# Nanobody mutations against a Deinococcus DUF402 protein

Target, a DUF402 domain-containing protein from Deinococcus: MHPIKVSLHDTWLNLHTEPKGVRPVDRYQRTGFGLYVARPFQNHPRIRYWEAHLIPELGLQVNVFHYHPDCKASHDYYLDVMRIEQKGHQWCTEDYYLDLLVYQGSHARILDTDEYLHAVQDGTLSAENAEFALMTAHKTLNNLGAFGYDMDAWLASEGIELFWKPEAVTSR

Starting nanobody, numbered sequentially: QVQLVESGGALVQPGGSLRLSCAASGFIFGILQMRWYRQAPGKEREWVAGMIVFTGSKSYEDSVKGRFTISRDDARNTVYLQMNSLKPEDTAVYYCNVYSGGDYWGQGTQVTVSS

Folding the sequences together gives this model.
């Protein structure tokens, strides 16, 4: 059974409700293109801190993970393909299985196609949402390729400039 | 303590209809999804239908599409499963599941479809 993962961000309460818990958020920031979120990861063996930009217009959540001192990062960005809906101070995400790993300036890979196909086959993912997810993932990969996998350059062409915490601040 | 109580299960002839209800007691913060599962004798529990609370978006397992409808009474935190055109293969214990920073399960209600 592969249910769609849903989460809710409450920017007034600074709470992120996700499948396994309700998590306090260190910072939300509304941007011209979506929502920035930053919080620690609890009880994760490799990841200590998480930052993301929710970008409804692109159907993407762009993640940067900060790892525990003894762990290695394997990619520069992790992209979730999802629908993102805002109602006032609340933002809801629906994760449609497909993800991308981005190795800045080098290459990118689509992940979890098998889980996506399972969800299509058993009806968990509607035909409409399956089409959205597939088109979003491939459009993203094609755009990354067109910019030499320089994600900052691609997003700048869309009028999007992402910001992140300095590594020294988040690692402490 | 949060409890989910399913009701509405019954014996019904093929082609008949039933409406299952799931009422929540207690407090559940930030409900993300409400879902129905079922478990036939000797089989694993399987997902049947779900609804995302924030958007109202509904989804169904292929074998029940067009026959089953999930709905919610927002005021009472109650979810329903309207089951039409019932078939013998729909015979199962039906479980309510609330997905909110964790999983909450009911005890189940028996649906039997037999001529």
């Amino acid at each position: 059974m592969h249910p769609i993962k849903v989460s809710l961000h409450d920017t007034w309460l600074n709470l992120h409700t996700e499948p396994k818990g309700v998590r306090p958020v260190d910072r939300y920031q509304r941007t011209g293109f979506g929502l920035y979120v930053a919080r620690p990861f609890q009880n994760h063996p490799r990841i200590r801190y998480w930052e993301a930009h929710l970008i409804p217009e692109l159907g993407l959540q762009v993640n940067v993970f900060h790892y525990h001192p003894d762990c290695k990062a394997s990619h520069d960005y992790y992209l979730d393909v999802m629908r993102i809906e805002q109602k006032g101070h609340q933002w809801c995400t629906e994760d449609y299985y497909l993800d991308l790993l981005v190795y800045q300036g080098s290459h990118a890979r689509i992940l979890d196609t098998d889980e996506y196909l399972h969800a299509v086959q058993d009806g968990t993912l509607s035909a409409e949402n399956a089409e959205f997810a597939l088109m979003t993932a491939h459009k993203t990969l094609n755009n990354l390729g067109a910019f030499g996998y320089d994600m900052d350059a691609w997003l700048a062409s869309e009028g999007i400039e992402l910001f992140w915490k300095p590594e020294a601040v988040t690692s402490r | 303590q949060v409890q989910l109580v399913e009701s509405g299960g019954a014996l019904v002839q093929p082609g008949g209809s039933l409406r299952l209800s799931c009422a929540a007691s207690g407090f559940i913060f930030g409900i993300l999804q409400m879902r129905w599962y079922r478990q036939a004798p000797g089989k694993e529990r399987e997902w049947v239908a779900g609804m995302i609370v924030f958007t109202g978006s509904k989804s169904y397992e292929d074998s029940v599409k067009g026959r089953f409808t999930i709905s919610r009474d927002d005021a009472r935190n109650t979810v329903y499963l309207q089951m039409n055109s019932l078939k013998p293969e729909d015979t199962a214990v039906y479980y309510c599941n609330v997905y909110s920073g964790g999983d909450y399960w009911g005890q189940g209600t028996q649906v039997t479809v037999s001529s």

All structures and binding effects here are computed, not measured.

## Trial 1: Phe29 to Tyr

Does Phe29 to Tyr disrupt the binder's predicted association with the target? No, it promotes it. This CDR1 ring still rests on target Leu15 and Val22, and the longer tyrosine also reaches Leu13. That may outweigh two losses: binder Trp47 leaves target Gly123, and binder Gly101 loses its backbone hydrogen bond to target Glu18. This variant becomes the template, the best design so far.

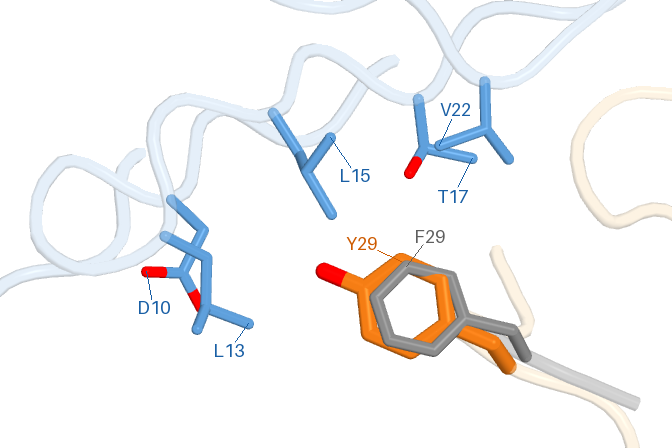
Phe29 to Tyr near target Leu13, Leu15 and Val22, with the old side chain gray, the new orange and target residues blue. Dashes in these pictures mark polar contacts in a single prediction; the description keeps to bonds found in a majority of the models.

## Trial 2: Gly30 to Thr, Gly101 to Lys

Are these mutations predicted to be enhancing, neutral or detrimental? Strongly detrimental, with no reliable bound structure. Gly30 in CDR1 grazes target Thr17, while Gly101 in CDR3 skims the target from Thr17 to Val22. Either site may lack room for its new side chain.

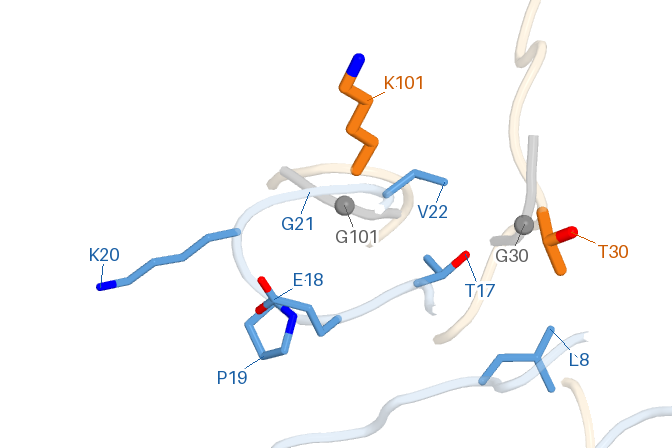
Gly30 to Thr and Gly101 to Lys near target Leu8 and Thr17 through Val22.

## Trial 3: Tyr29 to Glu, Tyr99 to Phe

Up, down or flat: predicted binding after this pair? Far down, and the binder finds no convincing position. Glutamate would bring charge to the target's nonpolar Leu13, Leu15 and Val22, a plausible cause. However, the CDR3 ring lying on target Pro19 loses its hydroxyl at the same time.

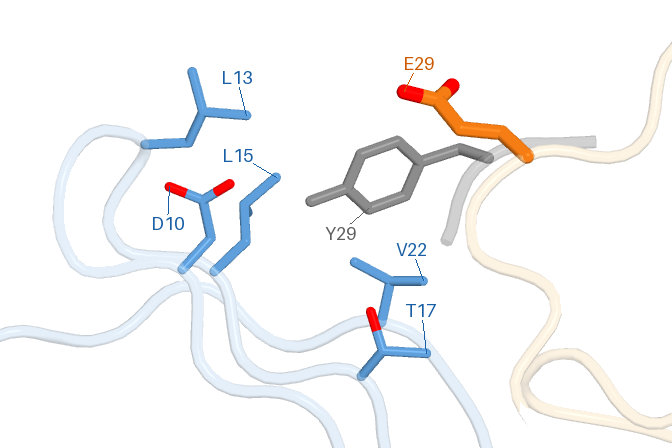
Tyr29 to Glu near target Leu13, Leu15 and Val22.

## Trial 4: Thr55 to Tyr, Gly101 to Ile

Is modelled binding tighter or looser? Much looser, leaving the complex unresolved. In the template, Thr55 of CDR2 lightly brushes target Glu85, Lys87 and Glu94, and Gly101 lies beside the target's Pro19 loop. Both mutations add bulk, so either could crowd the interface.

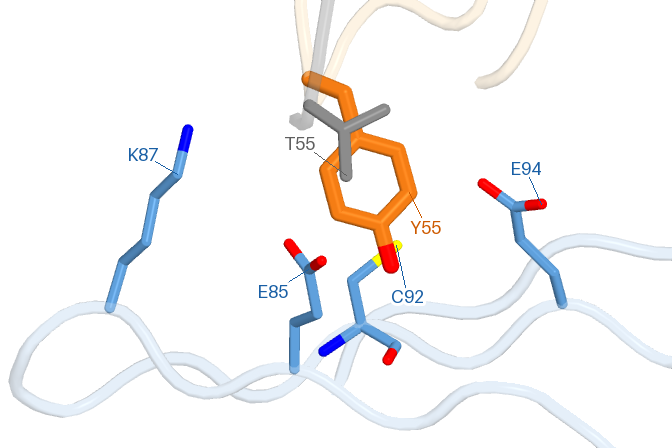
Thr55 to Tyr near target Glu85, Lys87 and Glu94.

## Trial 5: Phe54 to Val, Gly102 to Lys

Any predicted binding penalty? Yes, a large one, and no dependable structure emerges. Phe54 in CDR2 nestles among target Leu8, Glu85, Lys87, Gln90 and Cys92, with a backbone hydrogen bond to Lys87. Valine probably covers less of that surface, while lysine could disturb the backbone hydrogen bond between binder Gly102 and target Pro19.

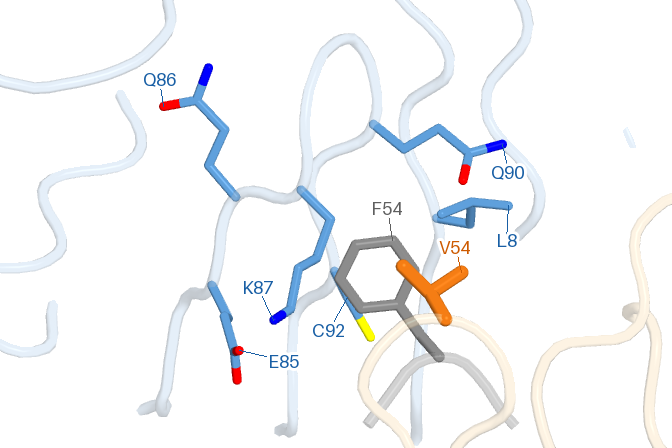
Phe54 to Val near target Leu8, Lys87 and Cys92.

## Trial 6: Tyr29 to Phe, Leu32 to Phe

Do these mutations disrupt the modelled association? Yes, severely, with no trustworthy fit. The starting design accommodates Phe29, so suspicion falls on position 32 in CDR1. Leucine there fits against target Val6, Ser7, Leu8, Thr17 and Glu18, where a rigid ring may be too large.

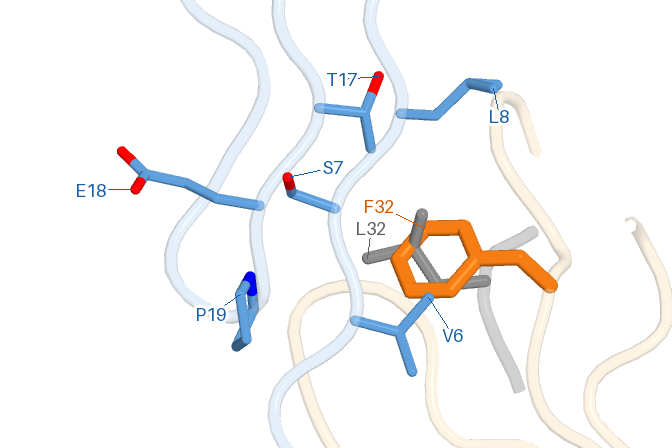
Leu32 to Phe near target Val6, Leu8 and Thr17.

## Trial 7: Tyr29 to Met, Gly102 to Asp

Is the computed effect on affinity enhancing, neutral or detrimental? Highly detrimental, and the binder's placement becomes uncertain. Methionine removes the ring from the target's Leu13, Leu15 and Val22 patch, while aspartate restricts the backbone that bonds to target Pro19. Their effects cannot be separated.

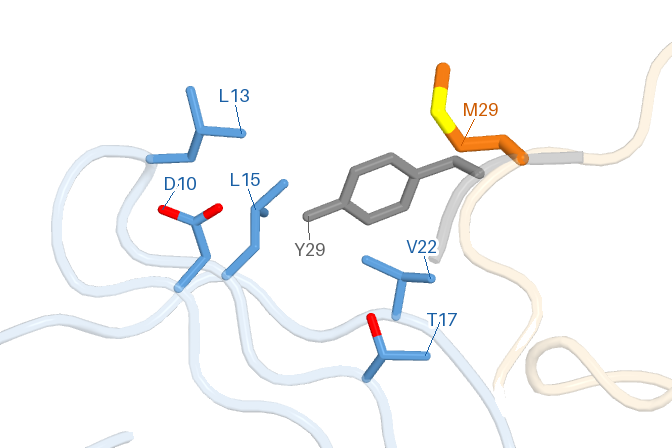
Tyr29 to Met near target Leu13, Leu15 and Val22.

## Trial 8: Gly30 to Pro

Does predicted binding go up, go down or stay flat? It stays about flat. Where glycine only grazes target Thr17, proline rests against target Leu8, but binder Tyr29 loses target Leu13 and Leu15. These nonpolar gains and losses may cancel, and the template keeps Gly30.

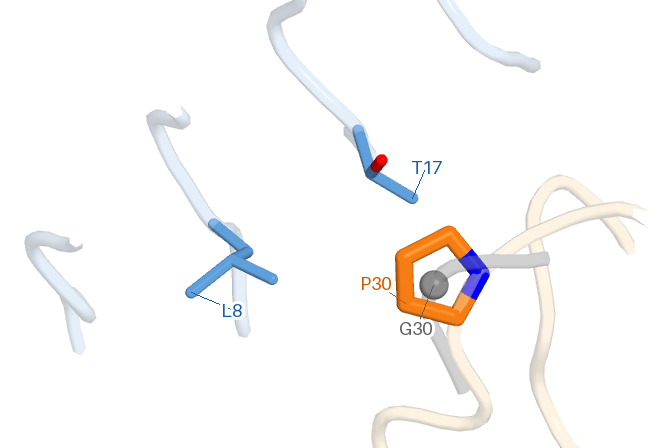
Gly30 to Pro near target Leu8 and Thr17.

## Trial 9: Gly102 to Pro

Tighter or looser predicted binding after Gly102 to Pro? Looser. The backbone hydrogen bond to target Pro19 disappears, and binder Tyr29 slips off target Leu13. Proline has no amide hydrogen to donate and constrains the backbone, either of which could explain the missing bond.

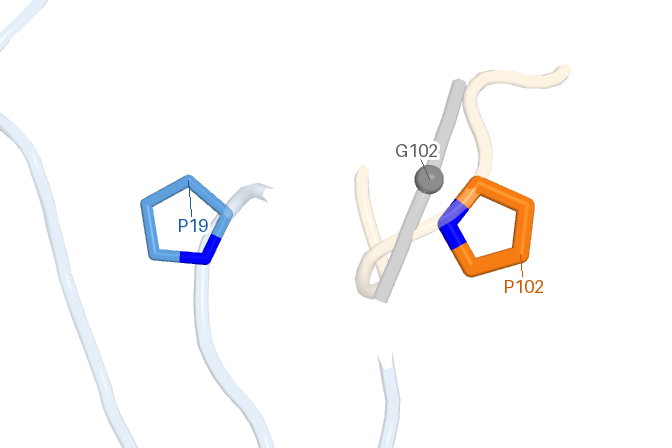
Gly102 to Pro near target Pro19.

## Trial 10: Gly101 to Thr, Gly102 to Gln

Any penalty in modelled binding? Yes, a heavy one. Thr101 settles against target Gly21, but Gln102 loses the bond to target Pro19. Binder Leu32 trades target Leu8 for Pro19, and binder Tyr29 leaves target Leu13 and Leu15, although binder Trp47 regains target Gly123. Side chains on this CDR3 stretch seem to shift the wider fit.

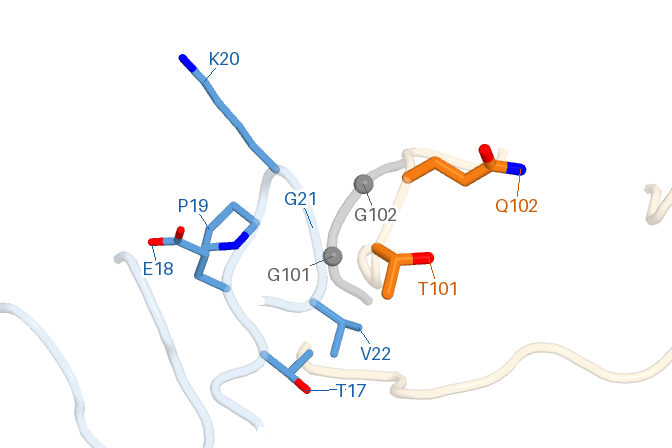
Gly101 to Thr and Gly102 to Gln near target Thr17 through Val22.

## Trial 11: Gly30 to Pro, Ser57 to Arg

Is association predicted to suffer? No, it improves. Ser57 in CDR2 has no lasting target contact, whereas arginine forms salt bridges with target Glu85 and Glu94, despite the like charge of nearby Arg83. Binder Thr55 now leans on target Glu85, and binder Trp47 on target Gly123. Pro30 again gains target Leu8 as Tyr29 loses the Leu13 and Leu15 contacts. Since proline alone is neutral, arginine probably supplies the benefit. Both mutations enter the template.

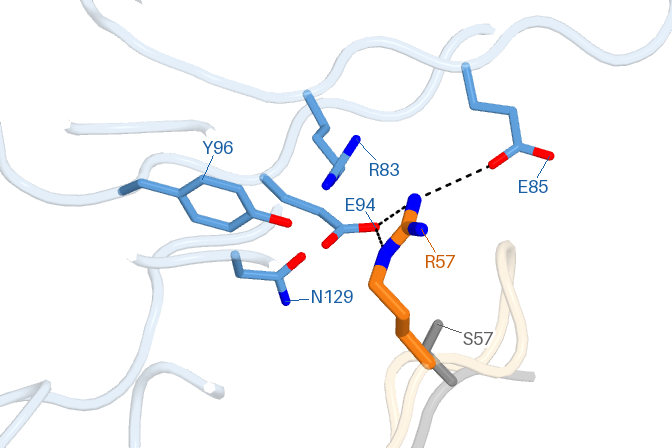
Ser57 to Arg near target Arg83, Glu85 and Glu94.

## Trial 12: Ile52 to Met, Phe54 to His

Enhancing, neutral or detrimental for predicted affinity? Very detrimental, with no credible complex. In CDR2, Ile52 lies against target Val6 and Glu94, and Phe54 spans target Leu8, Cys92 and their neighbors. Flexible methionine or smaller, more polar histidine could each loosen this packing.

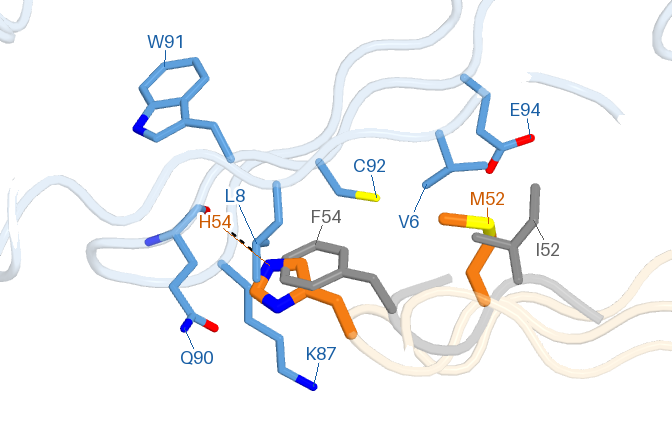
Ile52 to Met and Phe54 to His near target Val6, Leu8, Cys92 and Glu94.

## Trial 13: Tyr29 to Phe, Pro30 to Arg

Up, down or flat for computed binding? Sharply down, without a well-defined bound position. Phenylalanine could presumably keep the contact with target Val22, as it does in the starting design. The likelier problem is long, charged arginine replacing compact proline against target Leu8.

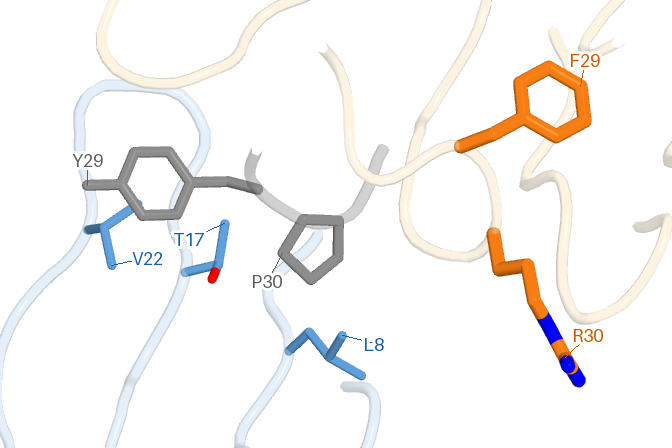
Tyr29 to Phe and Pro30 to Arg, laid onto the template's pose near target Leu8, Thr17 and Val22.

## Trial 14: Gln33 to Glu, Gly102 to Ser

Is binding expected to tighten or loosen? It loosens greatly. Gln33 in CDR1 hydrogen-bonds to the backbone of target Ile4 and rests on Val6. Glutamate, lacking the side-chain amide that can donate such a bond, only brushes them. Ser102 also loses the bond to target Pro19, so either mutation may be responsible. Binder Leu32, Arg35 and Trp47 lose target Glu18, Pro3 and Gly123, respectively.

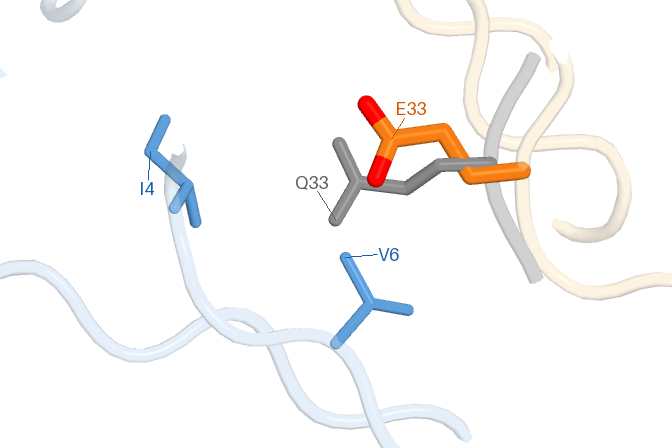
Gln33 to Glu near target Ile4 and Val6.

## Trial 15: Ile28 to Thr, Lys58 to Thr

Does this pair carry a predicted binding penalty? Yes. Neither position 28 in CDR1 nor 58 in CDR2 holds a stable target contact, before or after. Binder Phe54 loses its contact with target Gln86, but the contacts do little to explain the decline.

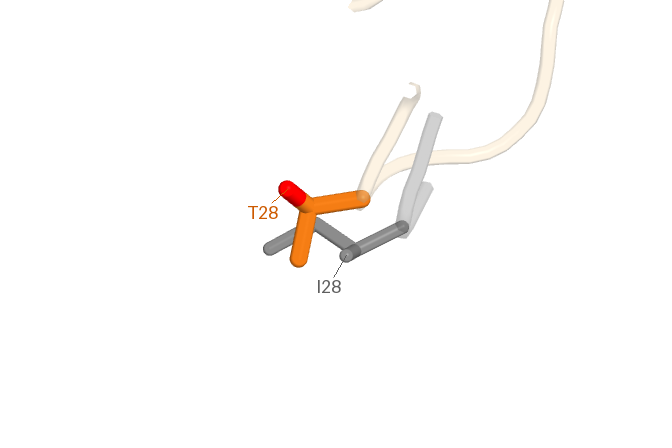
Ile28 to Thr, with no target residue close enough to draw.

## Trial 16: Lys58 to Thr, Tyr99 to Glu

Do these mutations disrupt the computed association? No, they promote it. Thr58 makes no lasting target contact. At position 99, glutamate keeps tyrosine's contact with target Pro19 but gives up Pro3, and binder Gly101 recovers its backbone hydrogen bond to target Glu18. The slimmer side chain may let CDR3 settle, though neither mutation is tested alone. Both join the template.

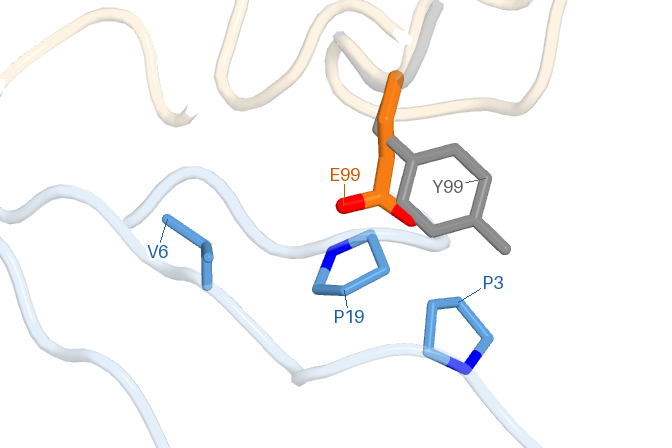
Tyr99 to Glu near target Pro3, Val6 and Pro19.

## Trial 17: Ser59 to Pro, Asp103 to Tyr

Is the predicted effect enhancing, neutral or detrimental? Detrimental. Position 59 in CDR2 only grazes target Gly123 and Thr124 either way. In CDR3, Tyr103 presses on target Pro19, which aspartate just brushes. Binder Gly101 loses its bond to target Glu18, however, and binder Phe54 leaves target Gln86, perhaps costing more than the ring adds.

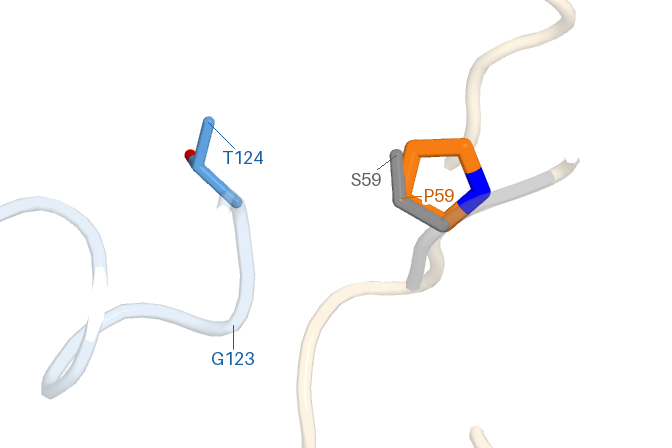
Ser59 to Pro near target Gly123 and Thr124.

## The final design

The best design comes from trial 16 and carries Tyr29, Pro30, Arg57, Thr58 and Glu99. It is predicted to bind far better than the starting nanobody, with a confidently modelled interface.

Final nanobody: QVQLVESGGALVQPGGSLRLSCAASGFIYPILQMRWYRQAPGKEREWVAGMIVFTGRTSYEDSVKGRFTISRDDARNTVYLQMNSLKPEDTAVYYCNVESGGDYWGQGTQVTVSS

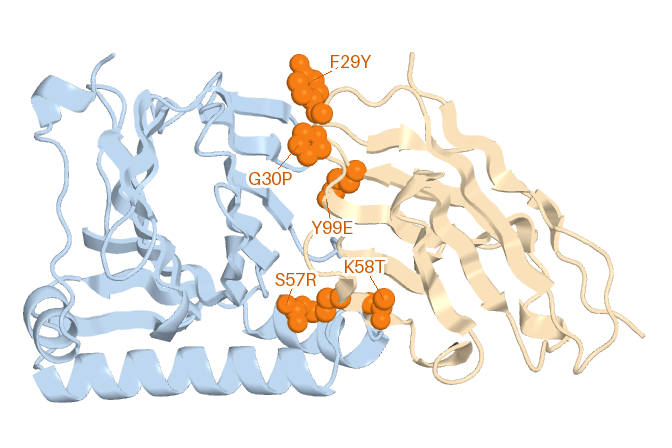
The final complex, with the target pale blue, the binder pale orange and side chains that differ from the start as orange spheres.

## What the target wants

The predictions favor closely fitted nonpolar side chains: binder Leu32 and Ile52 around target Val6, and Phe54 against target Leu8 and Cys92. They favor tyrosine at 29 beside target Val22, and glycine or proline at 30. Binder Arg35 and framework Trp47 extend the interface to target Pro3, Gly123 and Thr124.

Among polar contacts, they favor Arg57 facing target Glu85 and Glu94, Thr55 bonding to Glu94, and Gln33 bonding to the Ile4 backbone. In CDR3, they favor glycines at 101 and 102 for backbone bonds to target Glu18 and Pro19, with glutamate at 99 supported only alongside Thr58.

The predictions discourage replacing either CDR3 glycine, adding bulk at 32 or 55, shrinking Phe54, or placing charge at 29, 30 or 33. Of these warnings, only Gly102 to Pro is tested alone; the rest are inferred from paired mutations.